# Side-chain swaps in a nanobody against a YwqK family antitoxin

The target was a *Streptomyces* toxin-antitoxin system YwqK family antitoxin.

Target sequence: MTLPRIDIDDPKVDFDDGERLFYQGELFTGEVVEYQGSALVSLETYRDGIVDGPVRQWYEDGTLRAEGTMRAGFPVGESRTHGP

Starting nanobody, numbered sequentially along its chain: QVQLQESGGGSVQPGGSLTLSCAASGYTSGIIAMGWFRQAPGKENEGVAAIYIKTGAKTYADSVKGRFTISRDNAKDTVYLRMNSLKPEDTAIYYCASLGPTDEGRIGFPYWGQGTQVTVSS

Here is the predicted structure of the unmutated complex.
Amino acid sequence: MTLPRIDIDDPKVDFDDGERLFYQGELFTGEVVEYQGSALVSLETYRDGIVDGPVRQWYEDGTLRAEGTMRAGFPVGESRTHGP
Amino acid sequence: QVQLQESGGGSVQPGGSLTLSCAASGYTSGIIAMGWFRQAPGKENEGVAAIYIKTGAKTYADSVKGRFTISRDNAKDTVYLRMNSLKPEDTAIYYCASLGPTDEGRIGFPYWGQGTQVTVSS
């Protein structure tokens, strides 16, 4: 089972709906990716237009830069390490 | 290095409004979102609102939905939190934070502001 994956530059992505992400007029559930040239550099997982699930970033050479998991737009497990 | 500076805190009566600003300066790649957190006396830090830079997607804690609005001014690298219908339980130190890659290879909050006090007193 594979979540749908769309490019952030896809012309059917709507960034003007404000609080939630839409694709082709519907709330999006799936992965939003960004490329620099042919290199995958960013992946954000959405559920019903809100970031929820895995988030990953890579350097252009393909090396993983960072990863985490979001729940309702906030990182899981970070509340106890938040703050200055 | 990114530096974050909050402003706009103060004291208001219940039902009042305040707008917080977070000015970002410096350079870093990989910022995913900008957000607001708050810490009330004797409580843990909690997320209030976030705006995802690439998509414009926004999220809010349930306790502030319908009352708070996050927005971003791309030209000034500034994020705002407009707070309406303020309640005594909104009293806290409010922190701006950036979400992005940490040196440990996790997605977290590598940069934080110093905080601004919001007091809602009856």
């Amino acid at each position: 089972m594979t979540l749908p994956r769309i490019d952030i530059d896809d012309p059917k992505v709507d960034f003007d709906d404000g609080e939630r992400l839409f694709y082709q007029g519907e709330l999006f559930t799936g992965e939003v990716v960004e490329y620099q040239g042919s290199a995958l550099v960013s992946l954000e997982t959405y559920r019903d237009g809100i970031v929820d699930g895995p988030v990953r970033q890579w350097y252009e050479d393909g090396t993983l830069r960072a990863e985490g998991t979001m729940r309702a737009g906030f990182p899981v497990g970070e509340s106890r390490t938040h703050g200055p | 290095q990114v530096q974050l500076q909050e402003s706009g805190g103060g004291s208001v009566q219940p039902g009042g409004s305040l707008t917080l600003s977070c000015a970002a300066s410096g350079y870093t790649s990989g910022i995913i979102a900008m957000g607001w957190f708050r810490q009330a006396p004797g409580k843990e830090n909690e997320g209030v609102a976030a705006i995802y830079i690439k998509t414009g997607a926004k999220t809010y804690a349930d306790s502030v939905k319908g009352r708070f609005t996050i927005s971003r001014d791309n030209a000034k690298d500034t994020v705002y939190l407009r707070m309406n219908s303020l309640k005594p339980e909104d009293t806290a130190i409010y922190y701006c934070a950036s979400l992005g890659p940490t040196d440990e290879g996790r997605i977290g909050f590598p940069y934080w502001g110093q905080g601004t006090q919001v007091t809602v007193s009856s």

All structures and binding outcomes were computed, and none was measured.

## Design 1: I32E+Y52L

Binder I32 in CDR1 touched target Q57, while Y52 in CDR2 lay against target V51 and G73, hydrogen-bonding to the G73 backbone. The double swap scored far below the start, which remained the working design. No reliable pose emerged, and neither swap could be singled out.

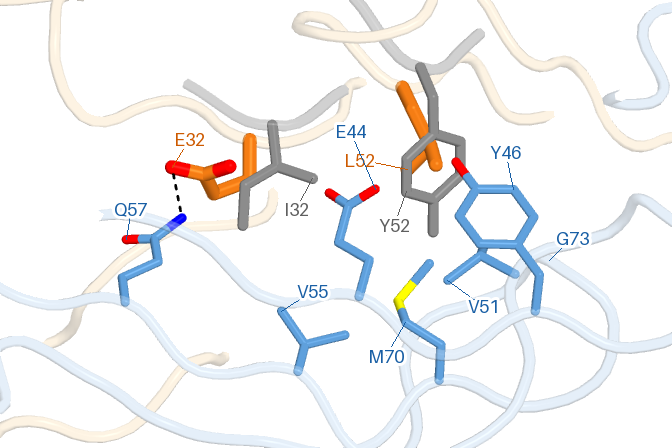
I32E+Y52L, with old side chains gray, new ones orange and target residues, including V51, Q57 and G73, blue. Here and below, any dashes link polar atoms that lie close in one sampled model; the text follows the consensus of the predictions, so the two can differ.

## Design 2: F109Y+P110F

In CDR3, F109 touched target P75 and E78, and P110 had no stable partner. Predicted affinity fell. Y109 kept only P75, F110 grazed E78, and binder S29 lost its hydrogen bonds to target R65. The added bulk may have shifted the binder.

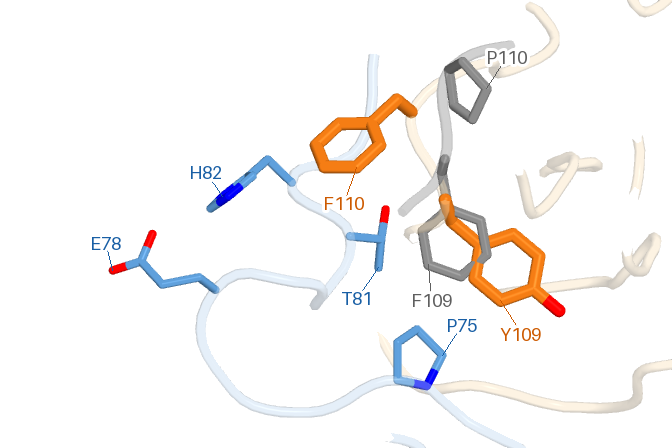
F109Y+P110F beside target P75 and E78.

## Design 3: G105L

G105 in CDR3 shared a backbone hydrogen bond with target E67. Leucine scored about level with glycine and was not kept. It made no lasting contact, although binder L99 gained target M70, perhaps in compensation.

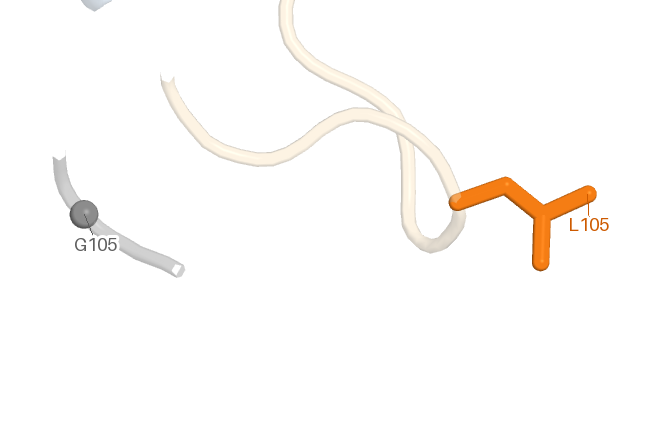
G105L, with the old binder overlaid on the new pose.

## Design 4: G30D

The backbone of G30 in CDR1 hydrogen-bonded to target Q57. The swap was predicted to strengthen binding and entered the working design. D30 formed a salt bridge with target R65, which lost its bonds to binder S29. The charge pair probably outweighed the neutral bonds it replaced.

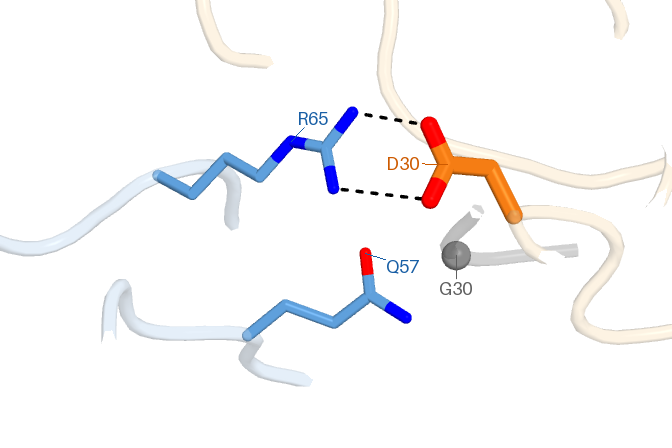
G30D beside target Q57 and R65.

## Design 5: G108E

G108 in CDR3 had no consistent contact. Predicted affinity rose, and the swap was kept. E108 only brushed target P75, E78 and S79, while binder K54 gained packing with target E34, and binder I107 traded target G68 for R56. The benefit may have been indirect, since replacing glycine restricts a loop's motion.

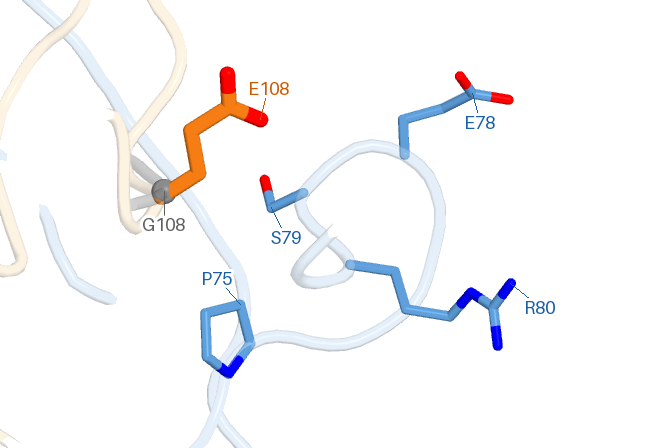
G108E beside target P75, E78 and S79.

## Design 6: K58T+L99A

K58 in CDR2 touched target E19 and bonded to its backbone, while L99 in CDR3 rested on target M70 and P75. The pair brought a large predicted loss. T58 retained the backbone bond, but A99 lost both partners, and binder I107 also left M70. Lost hydrophobic packing was a plausible cause, though neither swap was tested alone.

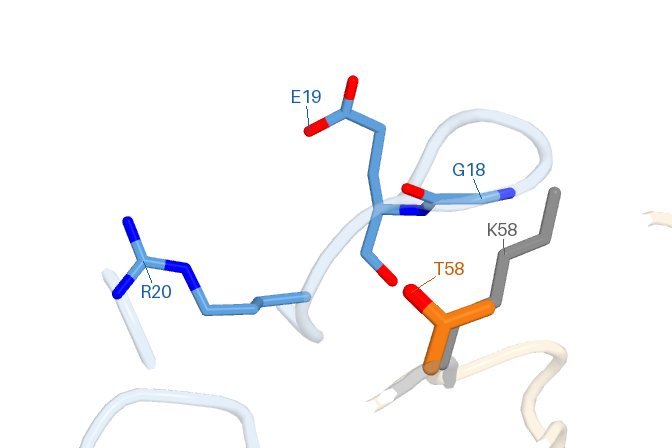
K58T beside target G18, E19 and R20.

## Design 7: A57V+P110Q

A57 in CDR2 touched target Y46, and P110 in CDR3 had no regular partner. This design scored above the working design and replaced it. V57 reached target F15, R20 and L21 as well as Y46, while Q110 found no stable contact. Valine probably filled this largely hydrophobic patch better, but a contribution from Q110 could not be excluded.

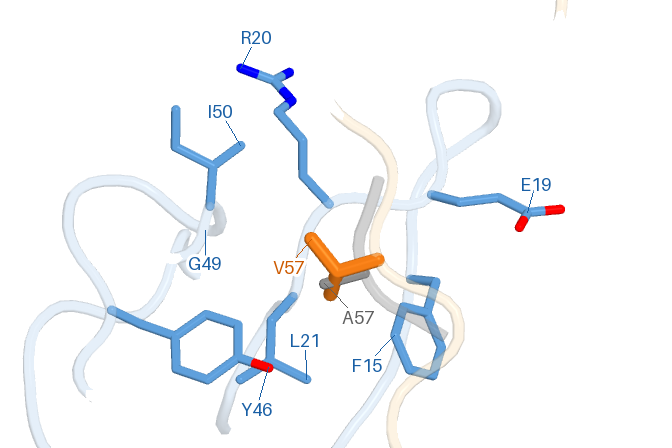
A57V among target F15, R20, L21 and Y46.

## Design 8: Y52N

Binder Y52 still lay against target V51 and G73 and bonded to the G73 backbone. Predicted affinity fell sharply. N52 hydrogen-bonded to target E44 instead, and binder T55 and T59 lost their bonds to target Y46 and A72, respectively. A small amide apparently could not replace the ring and its hydroxyl.

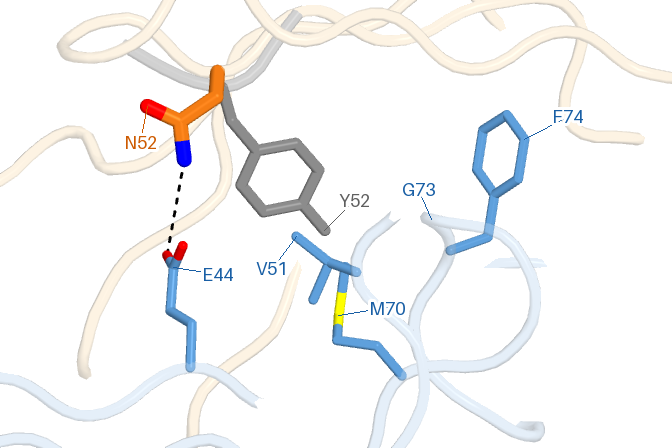
Y52N beside target E44, V51 and G73.

## Design 9: Y52H+T59V

In CDR2, Y52 held target V51 and G73, while T59 touched target A72, G73 and F74 and bonded to the A72 backbone. The pair scored far below the working design. H52 switched to target E44. V59 touched target I50, G73 and F74 but had no hydroxyl to offer A72. Losing the hydrogen bonds to this target loop probably hurt.

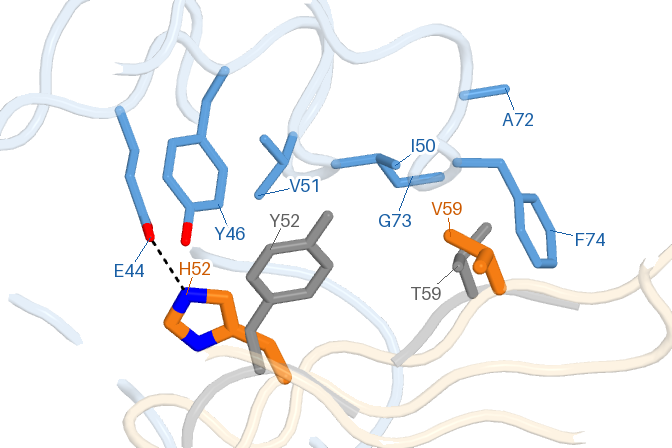
Y52H+T59V near target E44, I50, A72 and G73.

## Design 10: Y52T

Threonine replaced the binder tyrosine that met target V51 and G73. The predicted loss was large. T52 only skimmed target Y46 and V51, and seemed too short to reach G73 despite having its own hydroxyl.

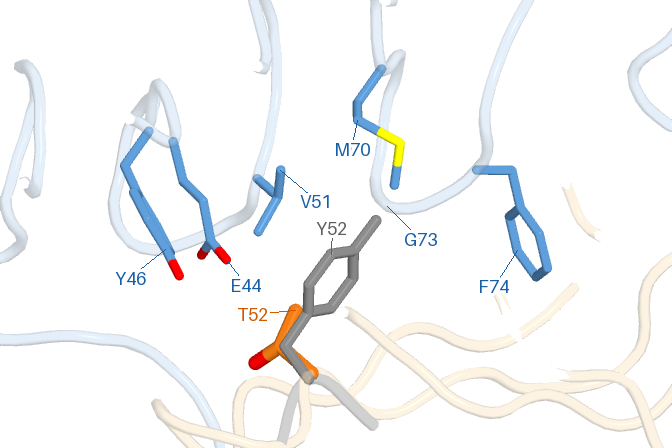
Y52T near target Y46, V51 and G73.

## Design 11: G56Y+K58L

In CDR2, G56 had no stable contact, and K58 held target E19 through packing, a backbone bond and a salt bridge. Predicted affinity rose, and both swaps were carried forward. Y56 took over target F15 from binder V57, while L58 lay against target G18 and E19 with the backbone bond intact. Aromatic packing may have supplied the gain.

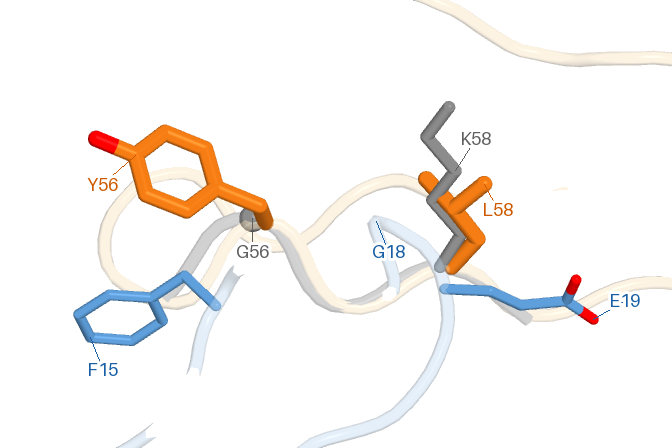
G56Y+K58L beside target F15, G18 and E19.

## Design 12: L58K

Binder L58 touched target G18 and E19. Restoring lysine left predicted affinity essentially unchanged, so leucine stayed. K58 recovered the E19 salt bridge and kept the backbone bond, suggesting that the charge added little here.

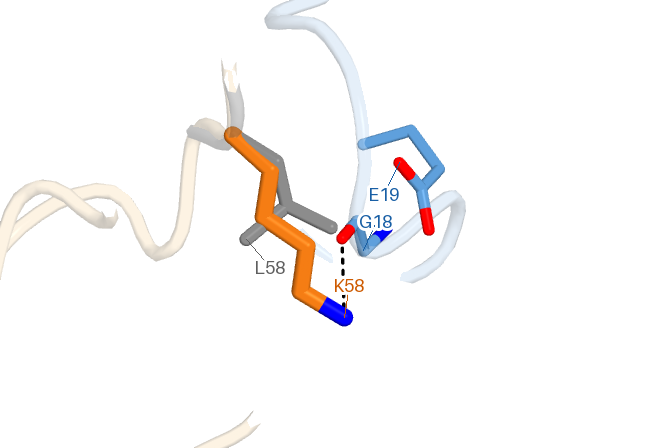
L58K beside target G18 and E19.

## Design 13: G105A

Binder G105 still paired with the backbone of target E67. Alanine was predicted to weaken binding greatly, and the binder could not be placed with confidence. The contacts did not explain this, and simple crowding fitted poorly because the larger leucine had been tolerated in the starting design.

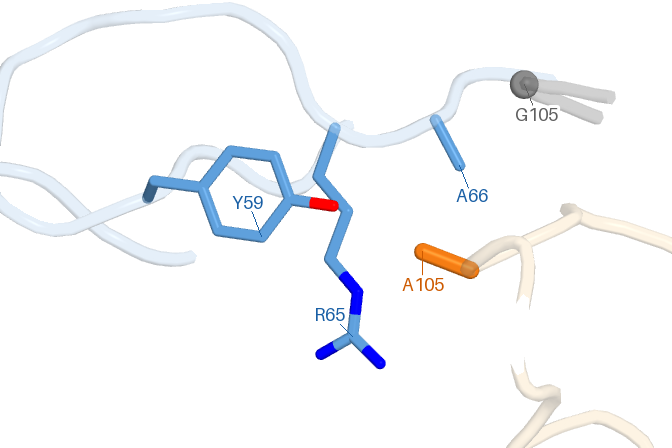
G105A overlaid on the earlier pose, near target Y59, R65 and A66.

## Design 14: L99F

L99 in CDR3 rested on target M70. Phenylalanine scored far below it. F99 touched both M70 and P75, but binder N45, A50 and R106 lost target G83, F74 and E78, respectively. Accommodating the ring may have disturbed packing elsewhere.

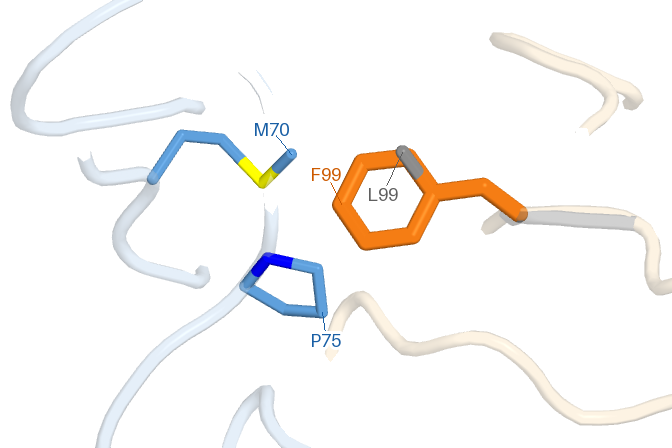
L99F beside target M70 and P75.

## Design 15: V57F

Binder V57 sat among target R20, L21, Y46 and I50. Predicted affinity fell. F57 exchanged R20 and L21 for target E19 and V51, and the backbone bond of binder L58 moved from E19 to G18. The ring was probably too large for valine's niche.

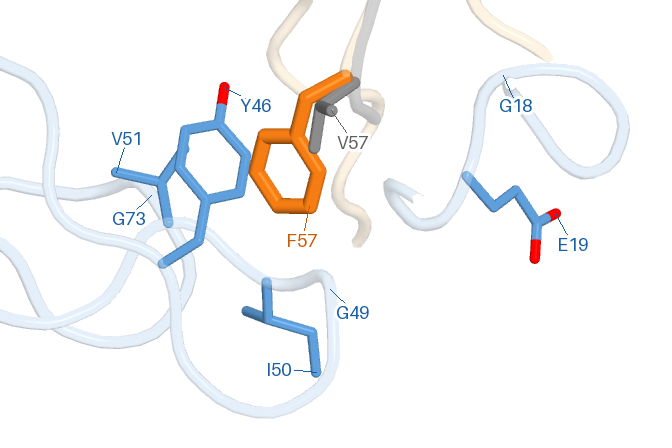
V57F among target E19, Y46, I50 and V51.

## Design 16: L99K+I107L

Both CDR3 residues touched target M70. I107 also contacted target V55, R56, A66 and E67, and its backbone bonded to E67 and S79. The result was a large predicted loss, with no dependable pose. Either a charge beside M70 or altered branching at 107 could have disrupted the packing.

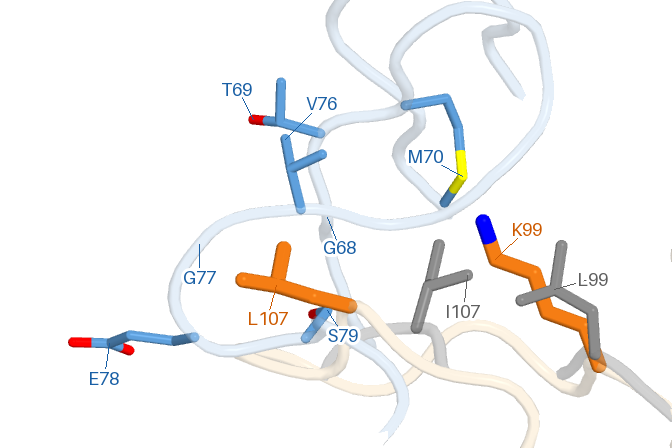
L99K+I107L overlaid on the earlier pose, near target M70 and S79.

## Design 17: Y56G

Binder Y56 leaned on target F15. The return to glycine scored below the working design. G56 merely grazed target G18, and binder T55 lost its packing against target Y46. Together with design 12, this pointed to tyrosine as the useful swap in design 11.

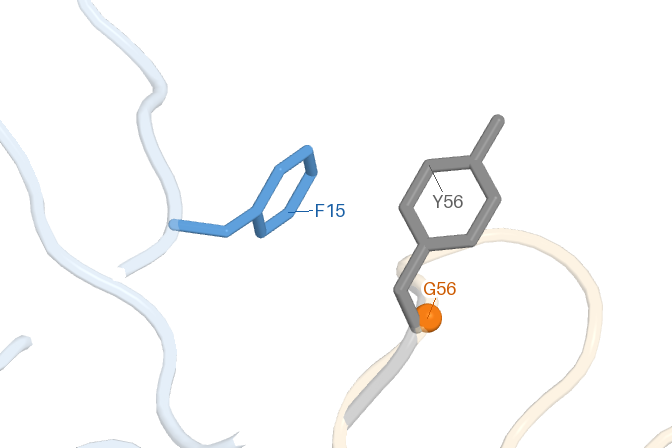
Y56G beside target F15.

## Design 18: I32R+L58K

Binder I32 touched target Q57, and L58 touched target G18 and E19. Predicted affinity fell steeply. R32 kept Q57 and added a hydrogen bond to target S42 and a salt bridge to target E44, while K58 kept the E19 backbone bond. Since L58K alone had been neutral, arginine was the likely cause, perhaps because its new bonds did not repay the cost of shedding water.

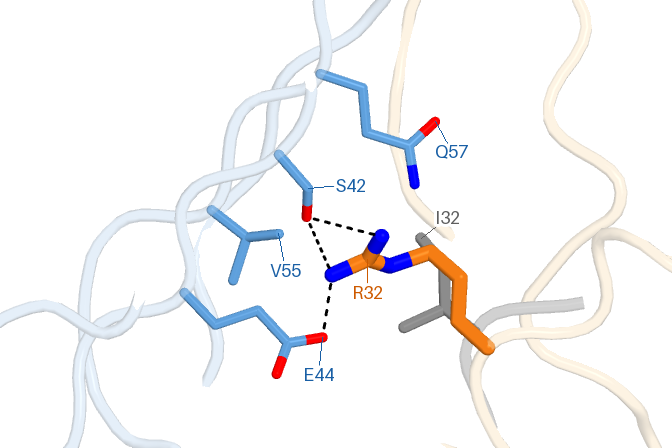
I32R beside target S42, E44 and Q57.

## Design 19: V57K+L99M

Binder V57 contacted target R20, L21, Y46 and I50, and L99 contacted target M70. The pair was predicted to weaken binding severely. No trustworthy pose resulted. Lysine may have suited the hydrophobic patch poorly, but its effect could not be separated from methionine's.

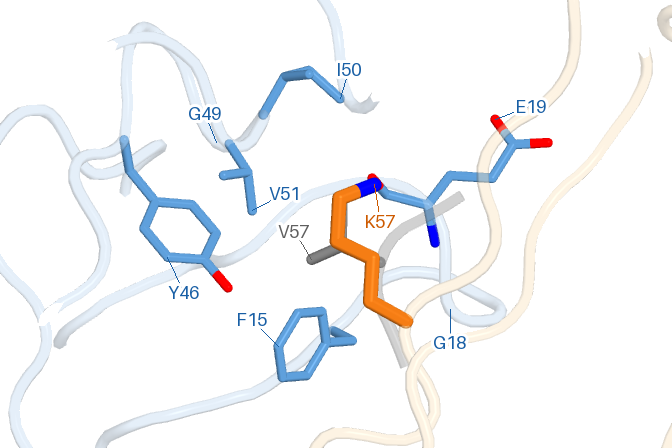
V57K near target F15, Y46 and I50.

## The final design: G30D+G56Y+A57V+K58L+G108E+P110Q

Design 11 was the best overall. It scored far above the start and had a confidently predicted interface.

Final sequence: QVQLQESGGGSVQPGGSLTLSCAASGYTSDIIAMGWFRQAPGKENEGVAAIYIKTYVLTYADSVKGRFTISRDNAKDTVYLRMNSLKPEDTAIYYCASLGPTDEGRIEFQYWGQGTQVTVSS

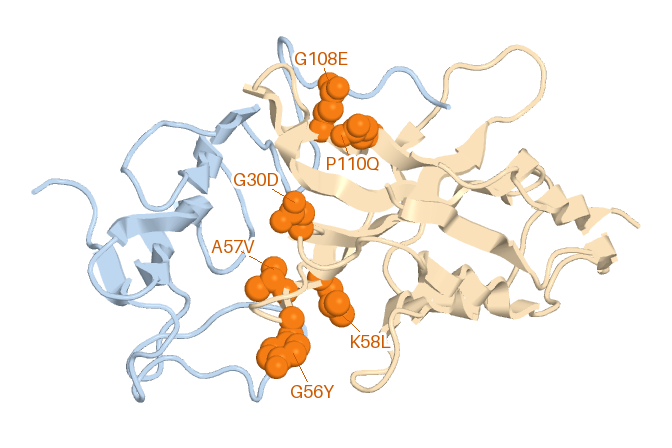
The final complex, with the target pale blue, the binder pale orange and side chains changed from the start as orange spheres.

## What this target wants from a binder

In CDR2, the predictions favored tyrosine at 52 against target V51 and G73, tyrosine at 56 against target F15, and compact valine at 57 beside target L21 and Y46. Position 58 accepted leucine or lysine, both preserving the backbone bond to target E19. Binder K54, T55 and T59 supplied polar links to target E34, Y46 and A72, respectively, though none was tested alone.

In CDR1, they favored aspartate at 30 opposite target R65, with isoleucine retained at 32. In CDR3, they favored leucine at 99 on target M70 and glutamate at 108, while G105 and I107 paired with the backbone of target E67.

The predictions argued against smaller polar residues at 52, phenylalanine at 57 or 99, and alanine at 105. Charges at 32, 57 and 99 also accompanied large predicted losses, although only in paired swaps. New contacts alone were a poor guide, since several designs gained them and still scored below the working design.